Client: The starting design is a nanobody, and its target is the extradiol ring-cleavage dioxygenase class III enzyme subunit B domain-containing protein from Gordonia, possibly one domain of it. Residues are numbered sequentially along each chain shown.

Target sequence: MLAQIAVIPSAPLLVPELAGPAATDTEPVRAAVLAAGNRLAQASGQWIAVGVGTGDHCAVSGDFGAYGVPVPIRLPHPSESTAPPPLSMLLAGWLAGQSRPQPSSVSPVIVDPETTPAAAGALGADLAAITASAEQNIGLLVVADGATALSPAAPGGGERASAWALQRRIDAAVAAVDPDGLSRLPVDECATEGVETRAAWQVLAGVLSSLPPMTSRVGYAAAPFGVGYTVATLQPVGTP

Starting design: EVQLVESGGGLVQAGGSLRLSCVASGINSDLRFVAWYRQPPGNERDWVATIFYDLVTYADSVKGRFTVSRDNAKNTLYLQMNSLEPEDTATYYCWDRYRKIWGQGTLVTVSS

Co-folded model of the target and the binder:
Amino acid sequence: MLAQIAVIPSAPLLVPELAGPAATDTEPVRAAVLAAGNRLAQASGQWIAVGVGTGDHCAVSGDFGAYGVPVPIRLPHPSESTAPPPLSMLLAGWLAGQSRPQPSSVSPVIVDPETTPAAAGALGADLAAITASAEQNIGLLVVADGATALSPAAPGGGERASAWALQRRIDAAVAAVDPDGLSRLPVDECATEGVETRAAWQVLAGVLSSLPPMTSRVGYAAAPFGVGYTVATLQPVGTP
Amino acid sequence: EVQLVESGGGLVQAGGSLRLSCVASGINSDLRFVAWYRQPPGNERDWVATIFYDLVTYADSVKGRFTVSRDNAKNTLYLQMNSLEPEDTATYYCWDRYRKIWGQGTLVTVSS
């Protein structure tokens, strides 16, 4: 059964080696991510990781060399692929390695950023169905960012009220466990406001709409670097 | 372009067994999120089973009789069908959920 969901940012700065002099500024979001990873690991040693990326397959190992430091990760799953994992899967592998106990498998679901809301929702429903039928507990890790332009230094002309409005919609939907709020995120608005991981949010919507009621615990929701970062755990009603 | 080809269908007596294969070919053709469907004569396609990495789930009508497995080295998905009954008569298709492609199907006929 699907026993636990965790939501983390798609941000290289979560990795301490990549944060550099800003490591103190990233500690609150990193601490929330590590706590979410440990909760996921306590619920299941078998993870499904959902995130956007190019391609639909990746290797069982990789590193963050493209982001400055070749911090190695493992992403244990049945695969013959040699394709480098996209950032979302590098972060999933990093978190798996930081979590205790470490999961024995992390099965990637790489979602094309151009996936339509309906197609993303259908994928989520399929994931919910197969995990609901599993005899073992399954953990779902969703790697997704919010809007950009949430600070004066943001690319594309700085802070925008429309970006904040979109970020608040995302955060409200996560906090309320509102799959309709996520599924209705408009493609064009997400593109304009820099939610490049929109499809991953909409896979999560499909999962949530296909499961019994869940509760949400938000460990972090802020934009200290101009990008909306949300860390949350979602679990079946009655989970301690 | 990825293509899926089913094989292994045929005529079998009730109570018998068959093993179907779904072979993927083409660039980047590995099978990780795939389903078996069947279309009985004159009816719509019914879901049979899904495999996602190491997870397998079955329709209630086939649980305990059908088994899905995968051989990654051969890029092949299998459907082992045991204790076949006339109502299992259908054209069987594999469906790559991720790429949204169907195979051409293989006919299974179970005689009483």

How does the starting design sit?

Consultant: All three CDRs take part in the modelled interface. In CDR1, the binder's F33 rests against L123 and L127 on a target helix. In CDR2, F52 fills a nonpolar pocket formed by the target's I48, S107, V109, L127 and I130, while T50, L55 and T57 all meet I130. L55 also reaches the target's I138, and T57 hydrogen-bonds to S133. Y53 lies over the target's H77, P78, S107 and P108, and its side chain hydrogen-bonds to the backbone of P108. In CDR3, R97 forms a salt bridge with the target's D126 and touches L123, while Y98 and R99 both meet D56, R99 through a salt bridge. No binding has been measured here: the structures and the outcomes alike are computed. This design is the first baseline.

Client: Take the mutant with Y53I and R97K, one mutation in CDR2 and one in CDR3. How does it compare?

Consultant: Predicted affinity falls, so the baseline stays. I53 keeps contact with the target's P78 and S107 but loses H77, P108 and the hydrogen bond to the P108 backbone. K97 keeps the salt bridge with D126 but no longer touches L123. The backbone of the binder's D30 gains a hydrogen bond to the target's H57, which evidently doesn't compensate. A likely reason is that isoleucine has neither tyrosine's ring nor its hydroxyl, though the two mutations aren't separated here.

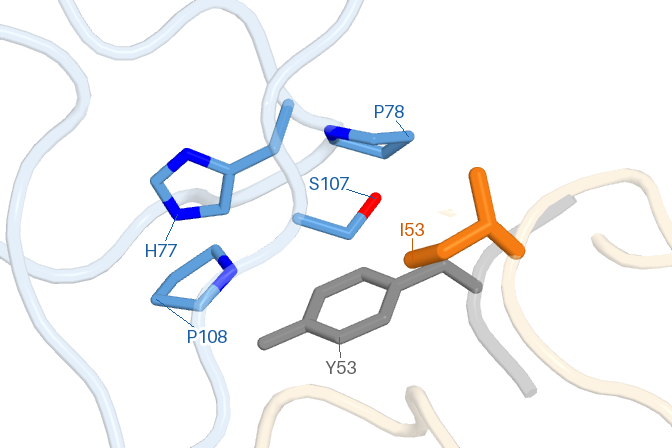
Y53I, shown with target residues H77, P78, S107 and P108. The close-ups each come from a single predicted structure, whose polar contacts are dashed; a bond that most other predictions lack is treated as absent in the text.

Client: What about N28H with D30N, both in CDR1?

Consultant: This pair is expected to hurt, and the baseline is unchanged. In the baseline, N28 is only marginally in contact with the target's H57, and D30 is equally marginal to H57 and S79. In the mutant, neither new side chain is placed with confidence. The contacts therefore don't explain the loss, nor show which mutation causes it.

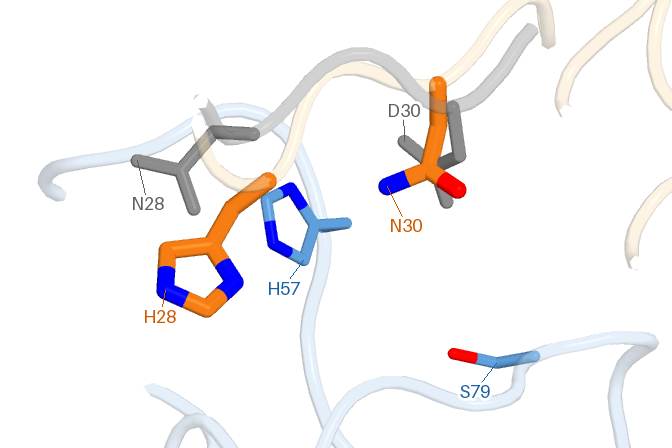
N28H and D30N, shown with target residues H57 and S79.

Client: And T50N, at the CDR2 position that meets the target's I130?

Consultant: The modelled interface deteriorates, so T50 stays. The threonine rests against I130, whereas the model gives N50 no reliable position. Perhaps the more polar asparagine side chain is less at ease beside the nonpolar I130.

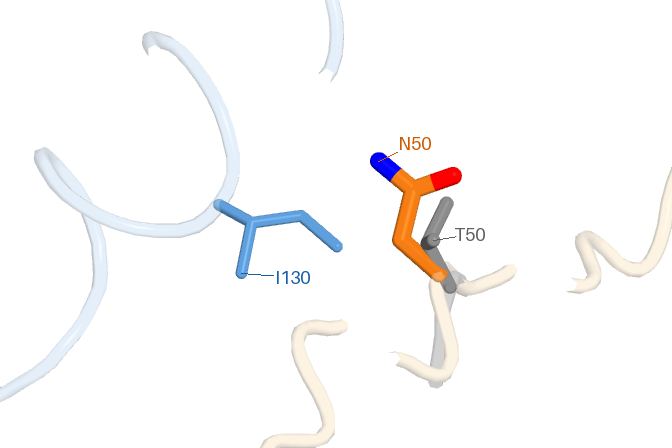
T50N, shown with target residue I130.

Client: R97 pairs with the target's D126. How does R97F do?

Consultant: Predicted affinity drops sharply, and R97 is retained. The arginine bridges to D126 and also touches L123, while F97 has no dependable placement. Phenylalanine carries no charge, so it cannot replace the salt bridge, which probably accounts for much of the loss.

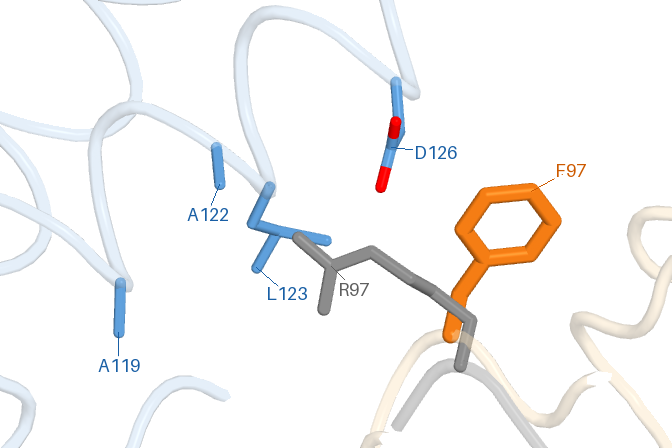
R97F, shown with target residues A119, A122, L123 and D126.

Client: Now F33W, in CDR1, where the phenylalanine meets the target's L123 and L127.

Consultant: Predicted affinity rises by a large margin, and this mutant becomes the baseline. W33 keeps L123 and L127 and adds the target's D126 and I130. Other binder residues gain contacts too: R32 forms a salt bridge with D56, D54 reaches P78, and T57 rests against S133. Tryptophan's larger aromatic surface plausibly explains the wider contact along the target helix.

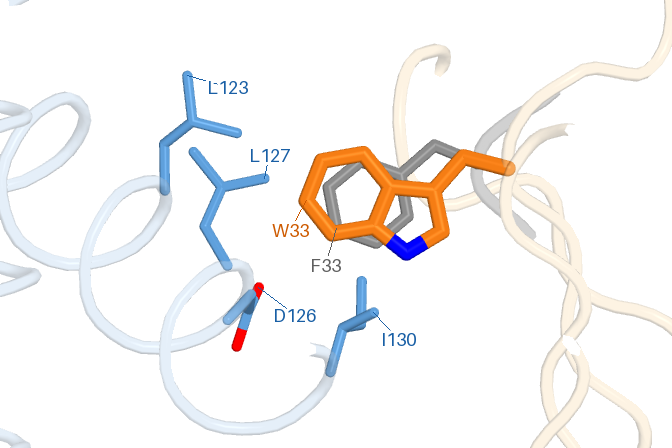
F33W, shown with target residues L123, D126, L127 and I130.

Client: From that baseline, what does W33Y together with Y53F do?

Consultant: The pair is expected to hurt badly, so W33 and Y53 both remain. W33 spans the target's L123, D126, L127 and I130. Y53 covers H77, P78, S107 and P108 and holds the P108 backbone through its hydroxyl. Neither replacement is confidently positioned. Tyrosine is smaller than tryptophan, and phenylalanine lacks the hydroxyl, so either change could contribute; this mutant can't divide the blame.

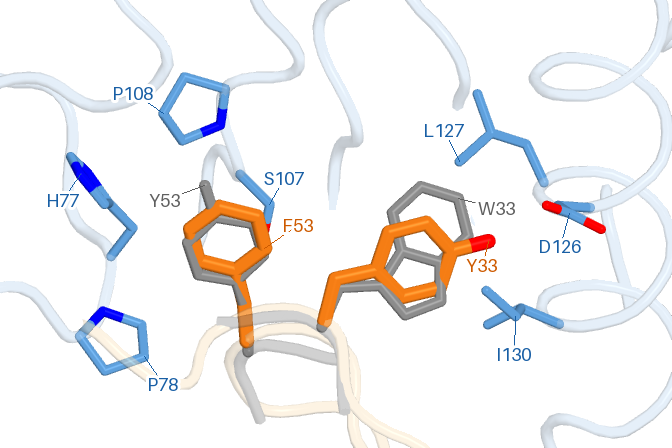
W33Y and Y53F, shown with target residues H77, P78, S107, P108, D126, L127 and I130.

Client: Y98F removes one hydroxyl in CDR3, where the tyrosine lies against the target's D56. What follows?

Consultant: The modelled interface improves, and Y98F is carried forward into the new baseline. F98 gives up D56 and rests against the target's V109 instead. An aromatic side chain without a hydroxyl may simply be better suited to a nonpolar neighbor than to an acidic one.

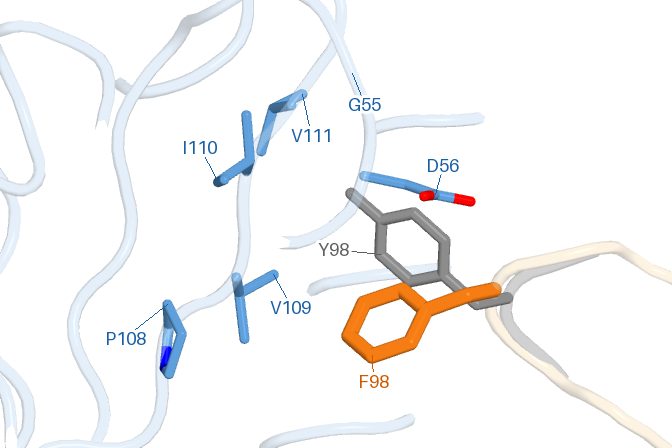
Y98F, shown with target residues G55, D56, P108, V109, I110 and V111.

Client: F52 sits in the nonpolar pocket. How does F52L fare?

Consultant: Predicted affinity decreases, and F52 stays in the baseline. The phenylalanine touches the target's I48, S107, V109, L127 and I130; L52 keeps only I130. The binder's T57 gains contact with I130, but W33 loses its own. Leucine is probably too small to fill the space the ring occupies.

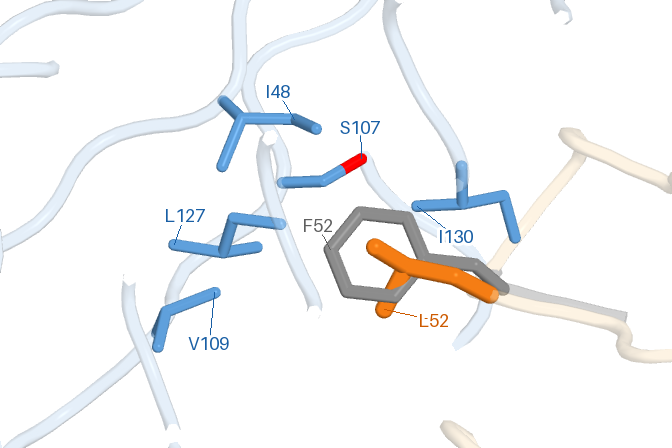
F52L, shown with target residues I48, S107, V109, L127 and I130.

Client: L55 in CDR2 rests against the target's I130 and I138. What happens with L55D?

Consultant: It is expected to hurt severely, so the baseline stands. D55 keeps no lasting contact with the target. Nearby, F98 picks up the target's D56 while R32 loses its packing against that residue. The likely reason is that a charged side chain is poorly suited to a nonpolar patch.

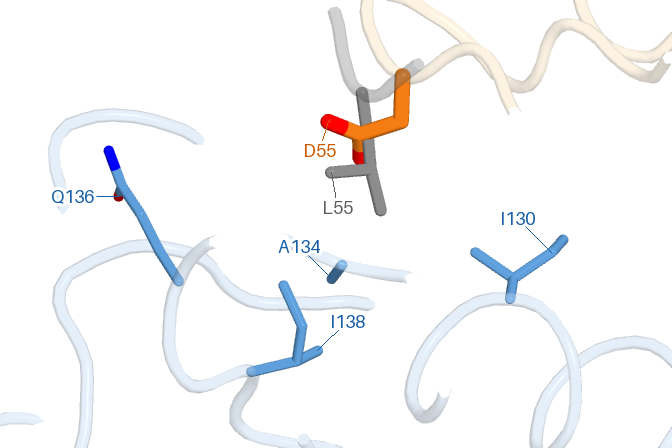
L55D, shown with target residues I130, A134, Q136 and I138.

Client: And L55G, which removes the side chain at that position altogether?

Consultant: Predicted affinity falls here too, though less steeply than with aspartate, and L55 remains. G55 makes no stable contact, so I130 and I138 on the target both lose their partner. F98 again gains contact with D56. Glycine has no side chain to cover the patch, which would fit the loss.

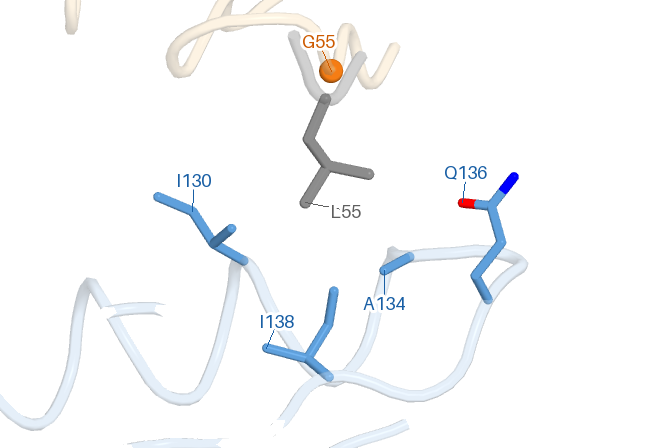
L55G, shown with target residues I130, A134, Q136 and I138.

Client: Y53T alone: a small side chain that keeps a hydroxyl. How does it compare?

Consultant: The modelled interface deteriorates greatly, and Y53 is kept. T53 touches only the target's S107, losing H77, P78, P108 and the hydrogen bond to the P108 backbone. R32 swings over: its side chain now hydrogen-bonds to that backbone but gives up its salt bridge with D56. T57 gains I130 as W33 loses it. Threonine has a hydroxyl but no ring, so size seems to matter here.

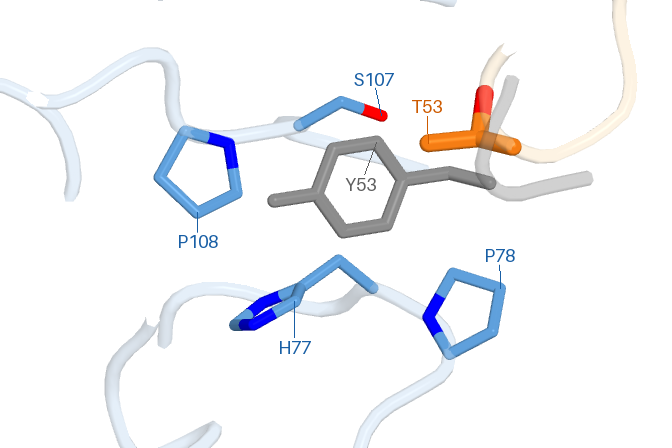
Y53T, shown with target residues H77, P78, S107 and P108.

Client: F98Q puts a polar side chain where F98 meets the target's V109. What is the result?

Consultant: The mutation is expected to hurt, and F98 stays. Q98 is only loosely associated with the target's D56, V109 and I110. R99 gains a salt bridge with D56, but R32 loses the one it had. A polar amide is probably a weaker match for V109 than an aromatic ring is.

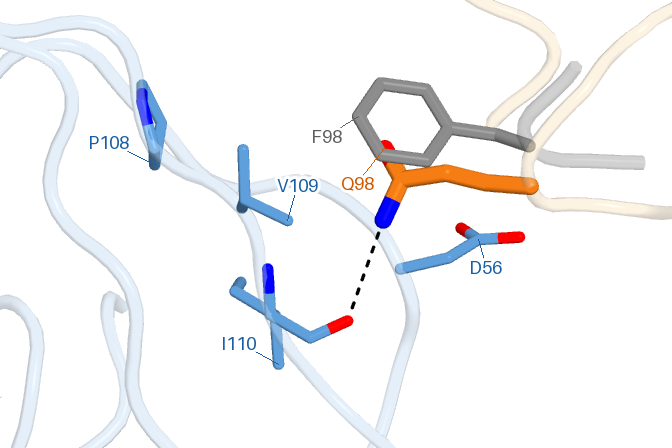
F98Q, shown with target residues D56, P108, V109 and I110.

Client: N28Q lengthens the CDR1 side chain that touches the target's H57. Does that matter?

Consultant: Predicted affinity is essentially unchanged, so the baseline stays as it is. Both N28 and Q28 rest against H57. They carry the same amide group, and the extra length appears to make little difference.

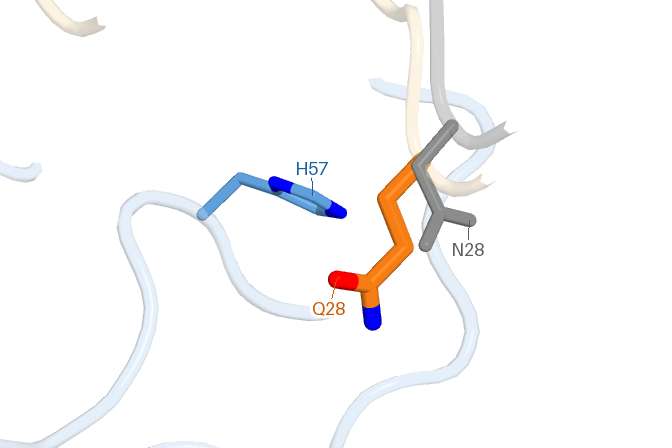
N28Q, shown with target residue H57.

Client: What about D30N in CDR1 combined with T57V in CDR2?

Consultant: Predicted affinity increases, and the pair enters the baseline together. V57 keeps the target's S133 and adds A134, a contact that suits a nonpolar side chain. At position 30 little changes: D30 is at the fringe near S79, N30 near S81. Meanwhile N28 loses H57 and F98 loses V109, so the contacts explain the gain only in part. Neither mutation can claim it alone.

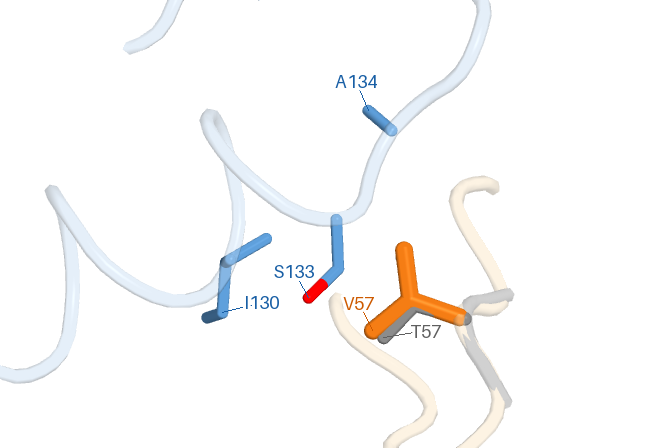
T57V, shown with target residues I130, S133 and A134.

Client: In this new baseline, how does F52L do?

Consultant: The modelled interface deteriorates, as it does in the earlier background, and F52 stays. L52 again keeps only I130 of the five target residues that F52 touches. V57 gains I130, and L55 exchanges A134 for I138. Those shifts don't make up for the smaller side chain, it seems.

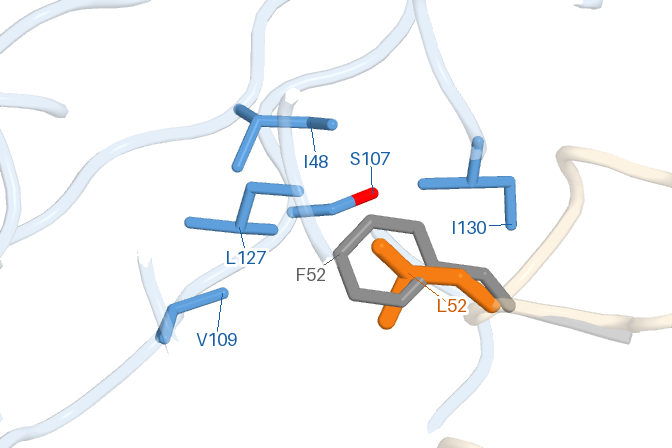
F52L, shown with target residues I48, S107, V109, L127 and I130.

Client: And F52V, smaller still?

Consultant: Predicted affinity falls heavily, leaving the baseline unchanged. V52 also retains only I130. D54 gains a hydrogen bond to the target's S105, L55 gains I138 and V57 gains I130, yet the prediction remains poor. Valine's small size probably leaves the pocket underfilled.

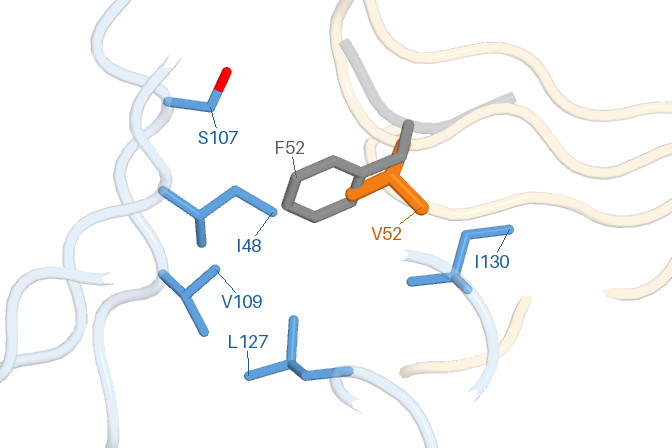
F52V, shown with target residues I48, S107, V109, L127 and I130.

Client: L55I exchanges one nonpolar side chain for another. How does it compare?

Consultant: There is no real change in predicted affinity, and L55 is kept. L55 touches the target's I130 and A134, while I55 rests against I138 instead. The two side chains are similar in size and equally nonpolar, which may be why the patch tolerates either.

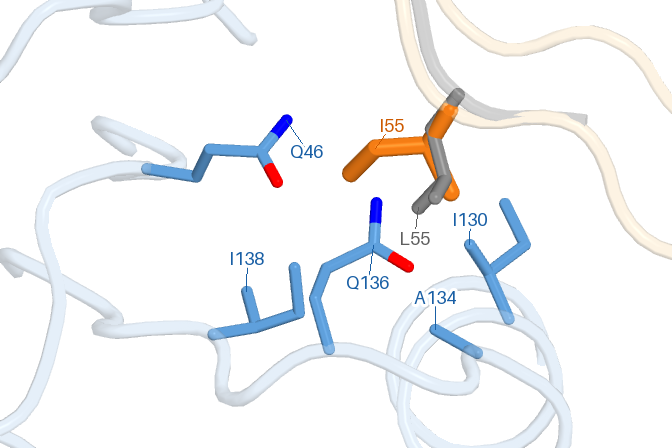
L55I, shown with target residues Q46, I130, A134, Q136 and I138.

Client: Which design stands at the end, and how far is it from the start?

Consultant: The best is the baseline carrying F33W, Y98F, D30N and T57V. Its predicted affinity is far above the starting design's, and its modelled interface is confident.

Final design: EVQLVESGGGLVQAGGSLRLSCVASGINSNLRWVAWYRQPPGNERDWVATIFYDLVVYADSVKGRFTVSRDNAKNTLYLQMNSLEPEDTATYYCWDRFRKIWGQGTLVTVSS

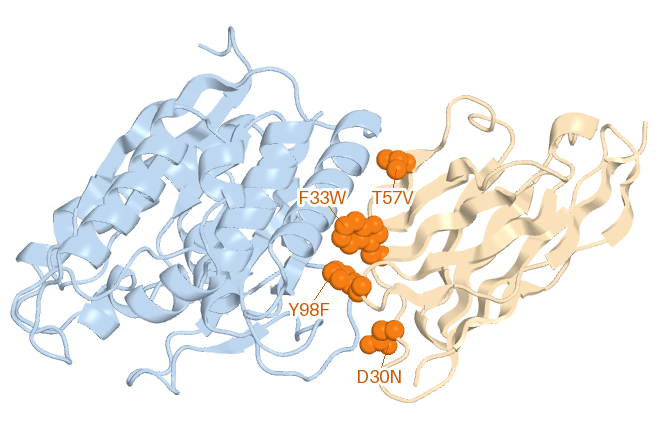
The whole final complex, with the target in pale blue, the binder in pale orange and the side chains that differ from the start as orange spheres.

Client: What, then, does this target want from a binder?

Consultant: The predictions favor large aromatic side chains over its nonpolar surface. Tryptophan at binder position 33 suits the helix residues L123, D126, L127 and I130, and clearly outranks phenylalanine. Phenylalanine at 52 fills the pocket around I48, V109 and L127; leucine and valine both fall short. Tyrosine at 53 combines a ring with a hydrogen bond to the P108 backbone. Threonine is a poor substitute there, while isoleucine and phenylalanine were tried only alongside other mutations.

Charge matters at the edges. Arginine at 97 pairs with D126, and phenylalanine there is costly; lysine keeps the salt bridge, but its own effect is unresolved. R32, never mutated, pairs with D56 in the final model.

Position 55 needs a nonpolar side chain, leucine or isoleucine, and threonine is favored over asparagine at 50. At 98, phenylalanine outranks tyrosine and glutamine, although its V109 contact is absent from the final model, so the reason stays open. Position 28 accepts asparagine or glutamine equally. The benefit of N30 and V57 belongs to the pair.

What to avoid, on these predictions, is a charge or a missing side chain at 55, a trimmed side chain at 52, and the loss of the ring at 53 or of the positive charge at 97.